Client: The target is a broad specificity phosphatase, a PhoE-like protein from Shewanella: MKITIKTLFVFAIIMLNGNALSAAEQATLNETKSKTIIVVRHAEKHNDGTRDPALSKKGTIRATALINVLPKLPLSQAIASNYQRTQLTLKPIADANNISIDIVGTADGLQEHITQIVELVNSSDGNSIVAGHSNTVPLIISALGGPKITPLTESDYGDLYLLSVKVTGEVSLEKHHFGK

The starting antibody Fv, numbered sequentially along each chain: VH: EVQLVESGPALVKPTQTLTLTCSFSGFSLDTSGMGISWIRQPPGKALEWLALIMRRFGSDYITYSSSLKTRLTISKDTSKSQVVLTMTNMDPVDTATYYCARLGMTRKHPTFAFDLWGRGTLVTVSS VL: QPVLTQPPSASGTPGQRVTISCSGSSSDIGLGSVSWYQQVPGTAPKLLIYGSNRRPSGVPDRFSGSKSATSASLAISGLQSEDEADYYCAAAELRYLGRAVFGGGTKLTVL

In silico complex, binder last:
């Protein structure tokens, strides 16, 4: 899905021959800068009746598949909730990028949970990956400036949302898939 | 020591251009996610946000209050550790204490709030 | 154009708990970064609460914050005479380069 929030400034700047760019030209170039934010739901969990189950075997295989879908996207940040299923979903790709997983708890309620995730994402110029839950993924995407997405069902574990966020606030969303 | 100090004229005549300088020390504005805002407060009235200059993606990005943006210009000179605000066509209703304040949106300090303020400088606009 | 609404005044006696509200849109309050500032007359504002409920170093734990979808609240427990000040909420829009708005302020009187 492709969404244009405001008039896109086509990069058509005439390069000045060895001269420094003007303030207006620099502002136009800076408006084209962007970063990528990946949002996924946690992979399949054990159905063992516990409060915080680990991933199932299927979920573990799916978590590893994130590496293959994003092989050329350098990540500087990984964010999960306080539930191990979100952390375990990100662990293979976080290890592959040699980054730690930032944990954002749910104790202060849903809205503060979403706000803290978005604050961490926006504190970095680098690319981020976020693992959430069926009820939080749509809210995280919306809070980052993305469009409203179709609610996730209980069987939706392989959806991968790729947000491209320009420094000007323009956001585009692509939907991809990981694992199977 | 980490601080901000505002400087500029105490008195400005109507229609003149105001120039204010924020001198900062003890931190860098070249760090991604660090910024300086200008905020004013008319005597006995509420705080009003004016402008922000912030480091992102290796460049400085600028945002202005929508109601005042045609009158405001903010710039940064890191070699002098200064941020400068100009405001054109001053009017007596612009009489206020002008503050500069630091906004931190960094991984180490994701406050998303004004965590450091100067003491302010009163600017009176009168004939 | 965001608007943050605070009561113009509040009061309490020493030892009491006082709350100050801040109302706004769900995008500014519920999903935004909310902060609170104390301003003693004649001084610059001082950050009390950021991220809706977090205290910077040096702020006593009797100051606390919370929020819902369209409202934020500052609570001061164990009210002291030095808490007499103006209190401002502010919201920063998280999707953009830190554009901010302040509430109208609340004058707290300690009786």
């Amino acid at each position: 899905m492709k969404i244009t929030i405001k008039t896109l400034f086509v990069f058509a700047i005439i390069m000045l021959n060895g001269n420094a760019l003007s303030a207006a030209e620099q502002a136009t170039l800076n408006e084209t800068k962007s970063k990528t934010i990946i949002v996924v739901r946690h992979a399949e969990k054990h159905n063992d009746g516990t409060r915080d189950p680990a991933l199932s075997k299927k979920g573990t295989i799916r978590a590893t598949a994130l590496i293959n879908v994003l092989p050329k996207l350098p990540l500087s940040q990984a964010i999960a909730s306080n539930y191990q299923r979100t952390q375990l979903t990100l662990k293979p790709i976080a290890d592959a990028n040699n980054i730690s997983i930032d944990i954002v708890g749910t104790a202060d309620g849903l809205q503060e949970h979403i706000t803290q995730i978005v604050e961490l994402v926006n504190s970095s110029d680098g690319n981020s990956i976020v693992a959430g839950h069926s009820n939080t993924v749509p809210l995280i995407i919306s809070a980052l400036g993305g469009p409203k997405i179709t609610p996730l069902t209980e069987s939706d574990y392989g959806d991968l949302y790729l947000l491209s966020v320009k420094v000007t606030g323009e956001v585009s969303l692509e939907k991809h898939h990981f694992g199977k | 020591e980490v601080q901000l100090v505002e400087s500029g004229p105490a008195l400005v005549k109507p229609t003149q251009t105001l120039t204010l300088t924020c001198s900062f020390s003890g931190f860098s504005l070249d760090t991604s996610g660090m910024g300086i805002s200008w905020i004013r407060q008319p005597p006995g009235k509420a705080l009003e946000w004016l402008a922000l200059i912030m480091r992102r993606f290796g460049s400085d990005y600028i945002t202005y209050s929508s109601s005042l943006k045609t009158r405001l210009t903010i710039s940064k000179d890191t070699s002098k550790s200064q941020v400068v605000l100009t405001m054109t066509n001053m009017d007596p209703v612009d009489t206020a204490t002008y503050y500069c304040a630091r906004l931190g949106m960094t991984r180490k300090h994701p406050t998303f709030a004004f965590d450091l303020w100067g003491r302010g400088t009163l600017v009176t606009v009168s004939s | 154009q965001p608007v943050l609404t605070q009561p113009p005044s509040a009061s309490g006696t020493p030892g009491q708990r006082v709350t100050i509200s801040c109302s706004g849109s769900s995008s500014d309050i519920g999903l935004g970064s909310v902060s609170w500032y104390q301003q003693v007359p004649g001084t610059a504002p001082k950050l009390l609460i950021y991220g809706s409920n977090r205290r910077p170093s040096g702020v006593p734990d009797r100051f606390s914050g919370s929020k819902s979808a369209t409202s934020a609240s500052l609570a001061i427990s164990g009210l002291q005479s030095e808490d007499e000040a103006d209190y401002y909420c502010a919201a920063a829009e998280l999707r953009y380069l830190g554009r901010a708005v302040f509430g109208g302020g609340t004058k707290l009187t300690v009786l």

Consultant: All structures and binding outcomes here are computed, with no experiment behind them.

Client: Would the mutant with heavy-chain R56I and light-chain L97N bind less well than the start?

Consultant: Yes, far less well, the prediction says. Arg56 in CDR-H2 hydrogen-bonds to the target's Asn122 and Ser124 backbones and forms a salt bridge with its Asp125, which isoleucine cannot do. Leu97 in CDR-L3 rests on target Val167. The mutant has no reliable pose, and either edit could be responsible.

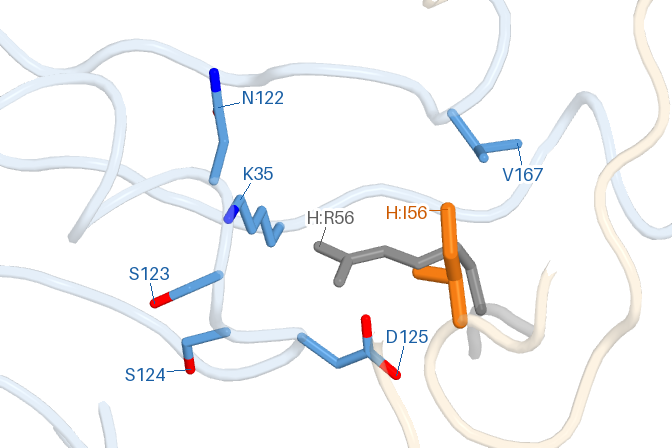
Heavy-chain R56I on the earlier pose near target Asn122, Ser124 and Asp125, with the old side chain gray, the new orange and target residues blue. Throughout, dashed lines are the polar contacts of just the one model drawn; some don't hold up in repeat predictions, and the text doesn't count them.

Client: Verdict on heavy-chain Y61L with light-chain Y96F?

Consultant: Predicted neutral, so the start remains the running best. Tyr61 lies against target Asn30 and Val167, while leucine only grazes Val167. Phe96 loses the tyrosine's contact with target Gly169. New packing by light-chain Leu94 and Leu97 may compensate.

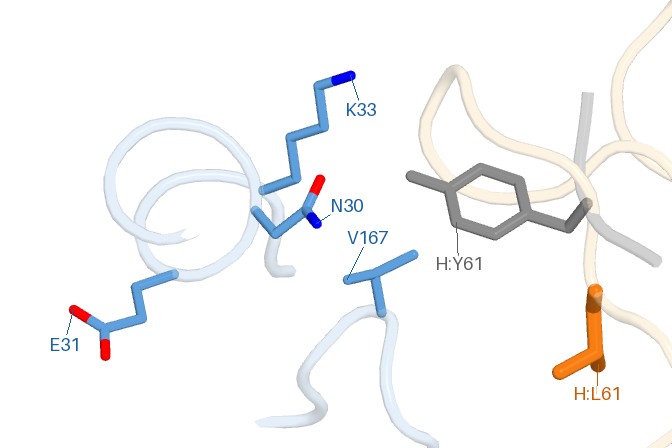
Heavy-chain Y61L near target Asn30 and Val167.

Client: If we swap in heavy-chain M105A and light-chain G32S, does the binder hold on differently?

Consultant: Yes, it is predicted to hold on better, and this mutant becomes the running best. Position 105 in CDR-H3 brushes target Asn122 and Ser123, and position 32 in CDR-L1 brushes target Thr115, both before and after. These contacts explain neither the gain nor which edit supplies it.

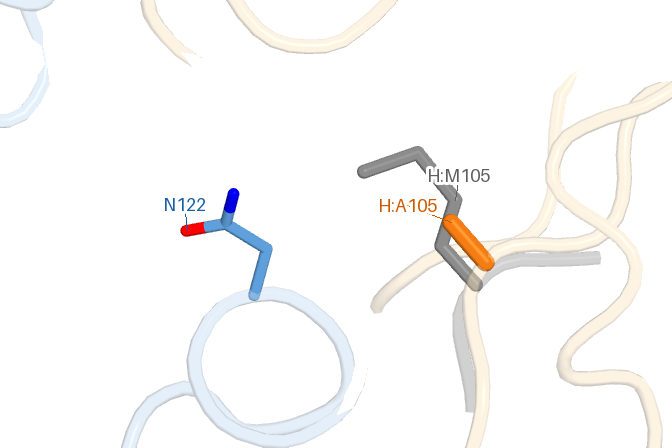
Heavy-chain M105A beside target Asn122.

Client: Is binding diminished with heavy-chain R56A?

Consultant: Yes, greatly, in the model. Arg56 donates a hydrogen bond to the target's Asn122 backbone, whereas alanine only skims target Asp125. This lone edit suggests the site needs a long side chain that can donate that bond.

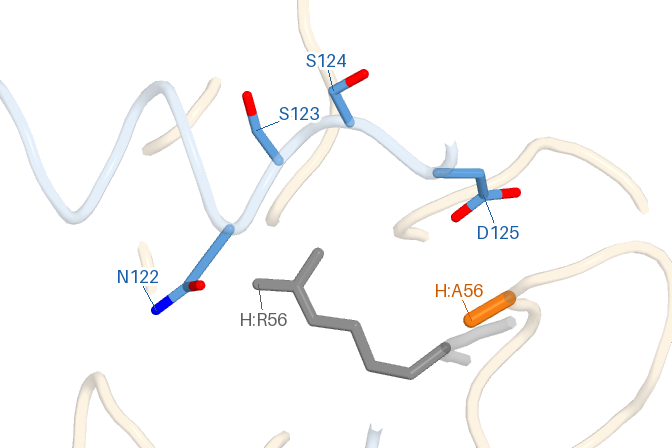
Heavy-chain R56A near target Asn122 and Asp125.

Client: Would heavy-chain T106A with light-chain R95Y bind less well than the running best?

Consultant: Yes, predicted binding is far weaker. Thr106 in CDR-H3 has only a glancing contact with target Ser123, and Arg95 in CDR-L3 lies against target Gly145. A rigid ring may fit poorly there, but without a dependable pose the cause stays open.

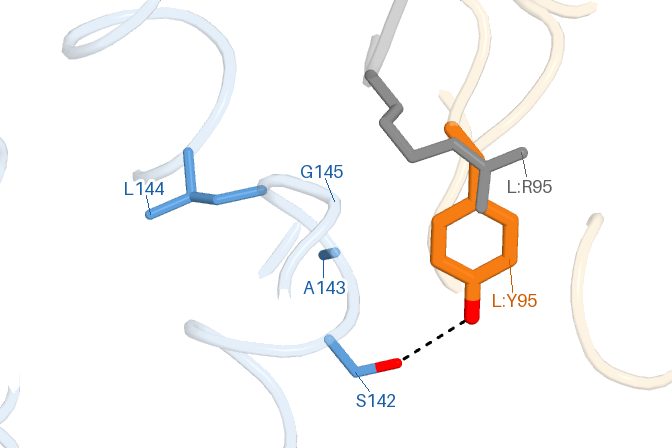
Light-chain R95Y near target Ala143, Leu144 and Gly145.

Client: Verdict on heavy-chain R56K and Y61H together?

Consultant: Detrimental, as computed. Lysine keeps the bond to the target's Asn122 backbone and makes a salt bridge with its Asp125, while His61 loses most of the tyrosine's packing on target Val167. Y61L lost that packing in a neutral mutant, so lysine may be an imperfect substitute, though neither edit is isolated.

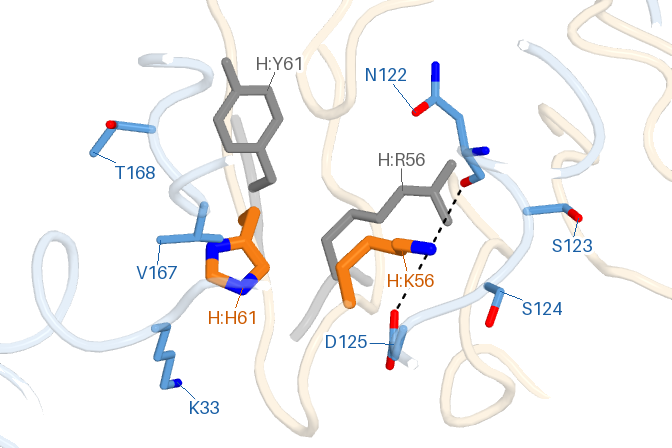
Heavy-chain R56K and Y61H near target Asn122, Asp125 and Val167.

Client: With light-chain S33D and G51Q, does the hold change?

Consultant: Yes, the modelled hold is much weaker, and no credible pose emerges. Ser33 in CDR-L1 hydrogen-bonds to target Glu119, and Gly51 in CDR-L2 sits close to target Glu112. Aspartate would face a like charge, and glutamine may crowd the helix bearing both glutamates.

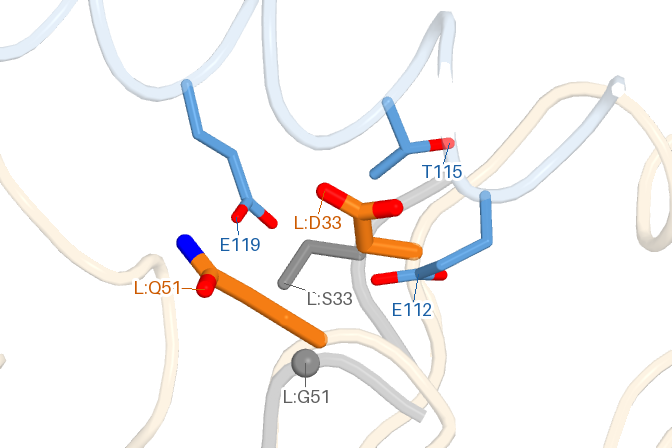
Light-chain S33D and G51Q on the earlier pose, near target Glu112, Thr115 and Glu119.

Client: Is binding diminished with light-chain R95H?

Consultant: No, predicted binding is about the same, and the running best stays. Histidine gives up arginine's contact with target Gly145 and lightly touches target Ile5, Asn122 and Gly169. Arginine therefore seems dispensable here, and a ring is not necessarily harmful.

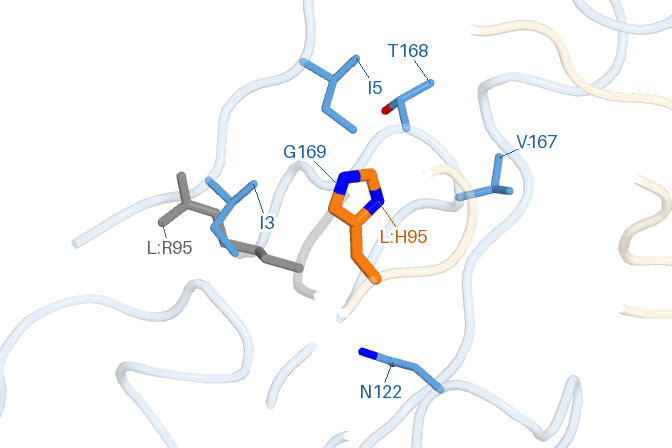
Light-chain R95H near target Ile5, Asn122 and Gly169, with the old binder laid onto the new pose.

Client: Would heavy-chain R56Y bind less well than the running best?

Consultant: Yes, far less well by prediction, with no trustworthy pose. Arginine's bond to the target's Asn122 backbone is at stake again. Tyrosine can donate a hydrogen bond too, but its stiff, uncharged ring probably suits this spot beside target Asp125 poorly.

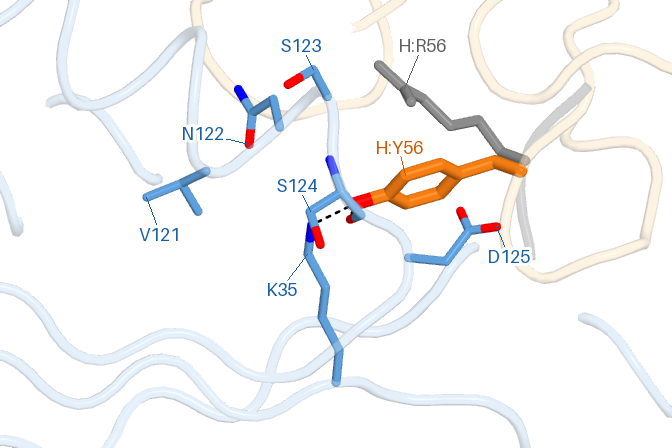
Heavy-chain R56Y near target Asn122, Ser124 and Asp125.

Client: Verdict on heavy-chain F57L?

Consultant: Predicted beneficial, making it the running best. Phe57 in CDR-H2 nestles against target Lys33, Ser34, Lys35, Asp125 and Val167, with backbone hydrogen bonds to Lys33 and Asp125. Leucine keeps all but the Lys35 packing and the Lys33 bond. A smaller hydrophobic side chain may fit more comfortably, even though heavy-chain Arg56 now sits near the positive Lys35.

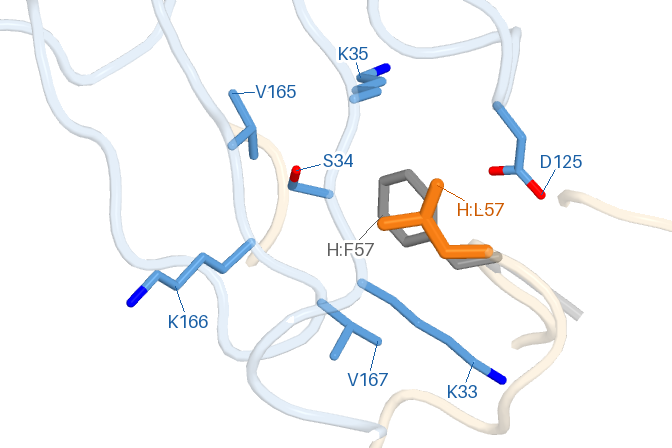
Heavy-chain F57L among target Lys33, Ser34, Lys35, Asp125 and Val167.

Client: If we swap in light-chain G30H and L94H, does the hold change?

Consultant: Yes, it is expected to weaken sharply. The Gly30 backbone hydrogen-bonds to target Thr115. Leu94 covers target Thr115, Val118 and Glu119, and its backbone bonds to target Asn122. Polar rings may fit this helix face badly, but no convincing pose shows what either does.

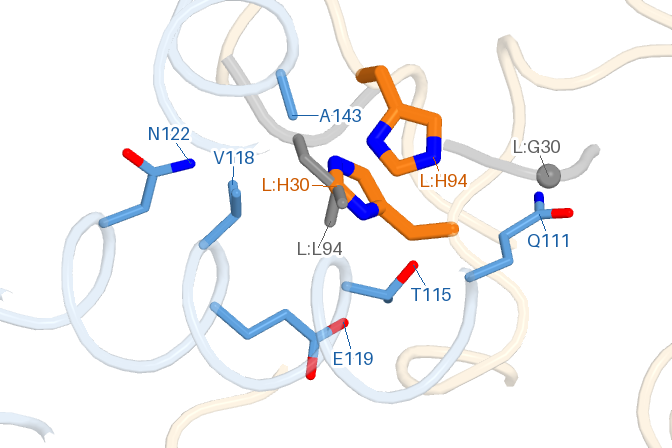
Light-chain G30H and L94H near target Thr115, Val118, Glu119 and Asn122.

Client: Is binding diminished with light-chain R95L and L97Y?

Consultant: Yes, the prediction has it diminished. Leu95 contacts target Leu144 instead of Gly145, and Tyr97 reaches target Asn122, where Leu97 has no lasting contact. The added packing brings no net benefit, and the contacts don't explain the loss.

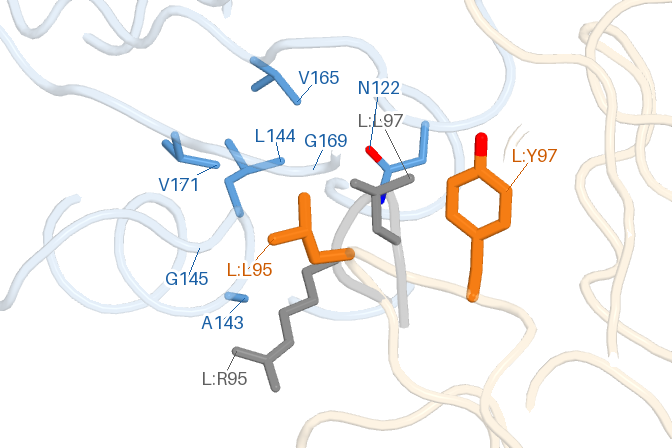
Light-chain R95L and L97Y near target Asn122, Leu144 and Gly145.

Client: Would heavy-chain R107D bind less well than the running best?

Consultant: Yes, less well in the model. Arg107 in CDR-H3 hydrogen-bonds to target Gln77 and pairs with target Asp102. The short, negative aspartate keeps neither contact, and heavy-chain Arg56 also loses its salt bridge with target Asp125. Positive charge seems to belong here.

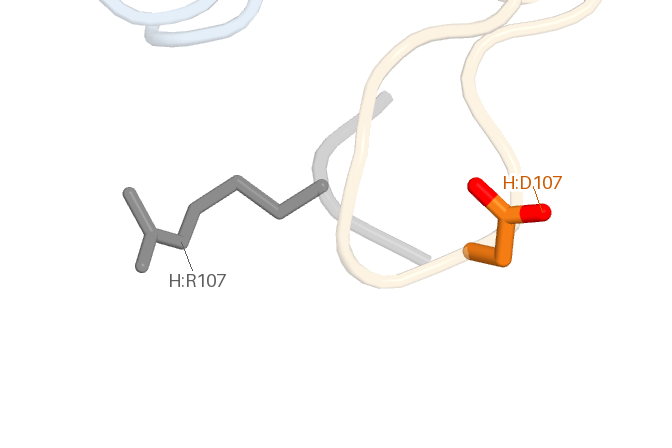
Heavy-chain R107D, with the old binder laid onto the new pose and no target residue near enough to draw.

Client: Verdict on light-chain L31H?

Consultant: Strongly detrimental, as predicted. Leu31 in CDR-L1 packs against target Gln111 and Ile114, while histidine merely brushes target Ser142 and Ala143. Light-chain Gly30 loses its bond to target Thr115, and light-chain Lys67 its salt bridge with target Glu112. The hydrophobic leucine probably anchors this whole region.

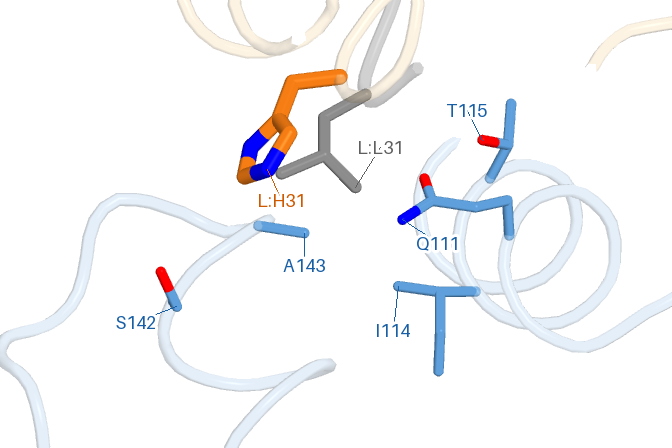
Light-chain L31H near target Gln111, Ile114, Ser142 and Ala143.

Client: With light-chain N53V and L97N, does the binder hold on differently?

Consultant: Yes, its predicted hold is far weaker. Asn53 in CDR-L2 skims target Asp108, whereas valine presses a nonpolar group against target Glu112. Neither residue at 97 makes a stable contact. Heavy-chain Arg56 shifts from target Asn122 and Asp125 to Val167, which may explain the drop, though either edit could trigger it.

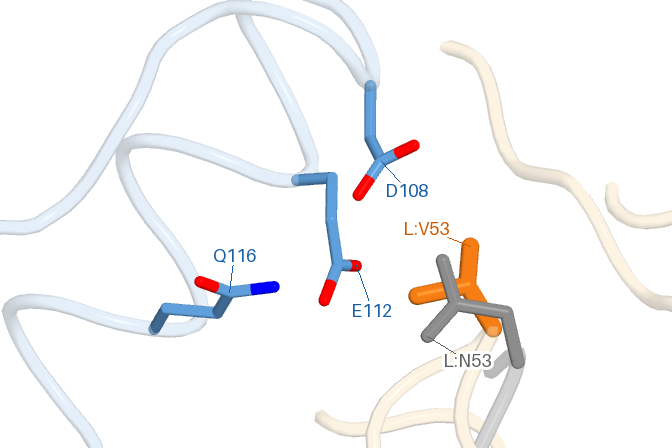
Light-chain N53V near target Asp108 and Glu112.

Client: Is binding diminished with heavy-chain L57K?

Consultant: Yes, severely by prediction, and no reliable pose remains. Leu57 fits against target Lys33, Ser34, Asp125 and Val167. Lysine puts positive charge near the target's Lys33 and Lys35, in a niche that apparently prefers hydrophobic leucine or phenylalanine.

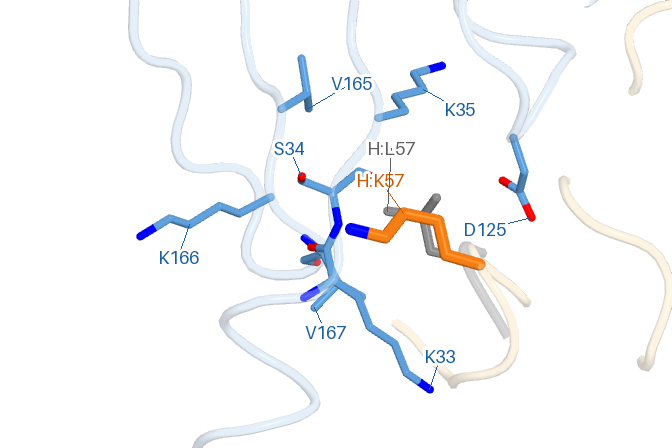
Heavy-chain L57K on the earlier pose, among target Lys33, Lys35, Asp125 and Val167.

Client: Would light-chain G51V bind less well than the running best?

Consultant: Yes, it is computed to bind less well. Gly51 just grazes target Glu112 and Glu119, but valine pushes up against Glu119. Salt bridges disappear between light-chain Arg54 and Glu119, and between heavy-chain Arg56 and target Asp125. Glycine probably leaves room that these pairings need.

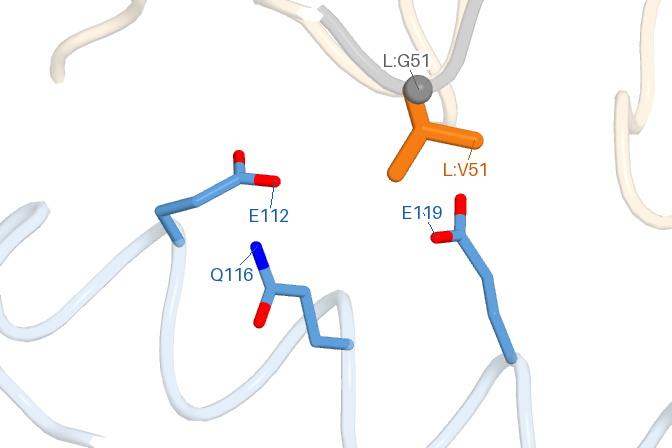
Light-chain G51V near target Glu112, Gln116 and Glu119.

Client: Which design is best overall?

Consultant: The one carrying heavy-chain M105A and F57L with light-chain G32S. It is predicted to bind far better than the start, with moderate confidence in its interface.

Its sequence is: VH: EVQLVESGPALVKPTQTLTLTCSFSGFSLDTSGMGISWIRQPPGKALEWLALIMRRLGSDYITYSSSLKTRLTISKDTSKSQVVLTMTNMDPVDTATYYCARLGATRKHPTFAFDLWGRGTLVTVSS VL: QPVLTQPPSASGTPGQRVTISCSGSSSDIGLSSVSWYQQVPGTAPKLLIYGSNRRPSGVPDRFSGSKSATSASLAISGLQSEDEADYYCAAAELRYLGRAVFGGGTKLTVL

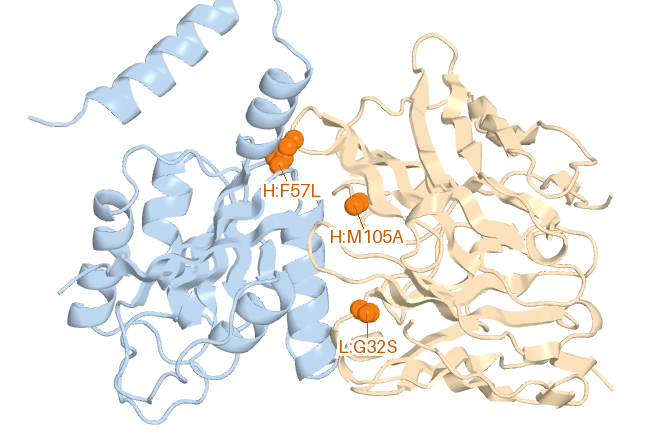
The final complex, with the target pale blue, the binder pale orange and side chains that differ from the start as orange spheres.

Client: What does this target want from a binder?

Consultant: The predictions favor arginine at heavy-chain 56, reaching the target's Asn122 backbone and Asp125, and a compact hydrophobic leucine at heavy-chain 57, against target Lys33, Ser34 and Val167. They also favor heavy-chain Arg107 opposite target Asp102.

Along the target's helix, they favor light-chain Leu31 on Gln111 and Ile114, and the small Gly51 near Glu119. The model also sets light-chain Leu94 on target Val118 and meets the helix's glutamates with light-chain Ser33, Arg54 and Lys67, though no lone edit tests these. Heavy-chain 61 and light-chain 95 and 96 tolerate some substitutions.

The predictions argue against alanine or tyrosine at heavy-chain 56, lysine at heavy-chain 57, negative charge facing the target's acidic residues, a polar ring at light-chain 31 and added bulk at light-chain 51.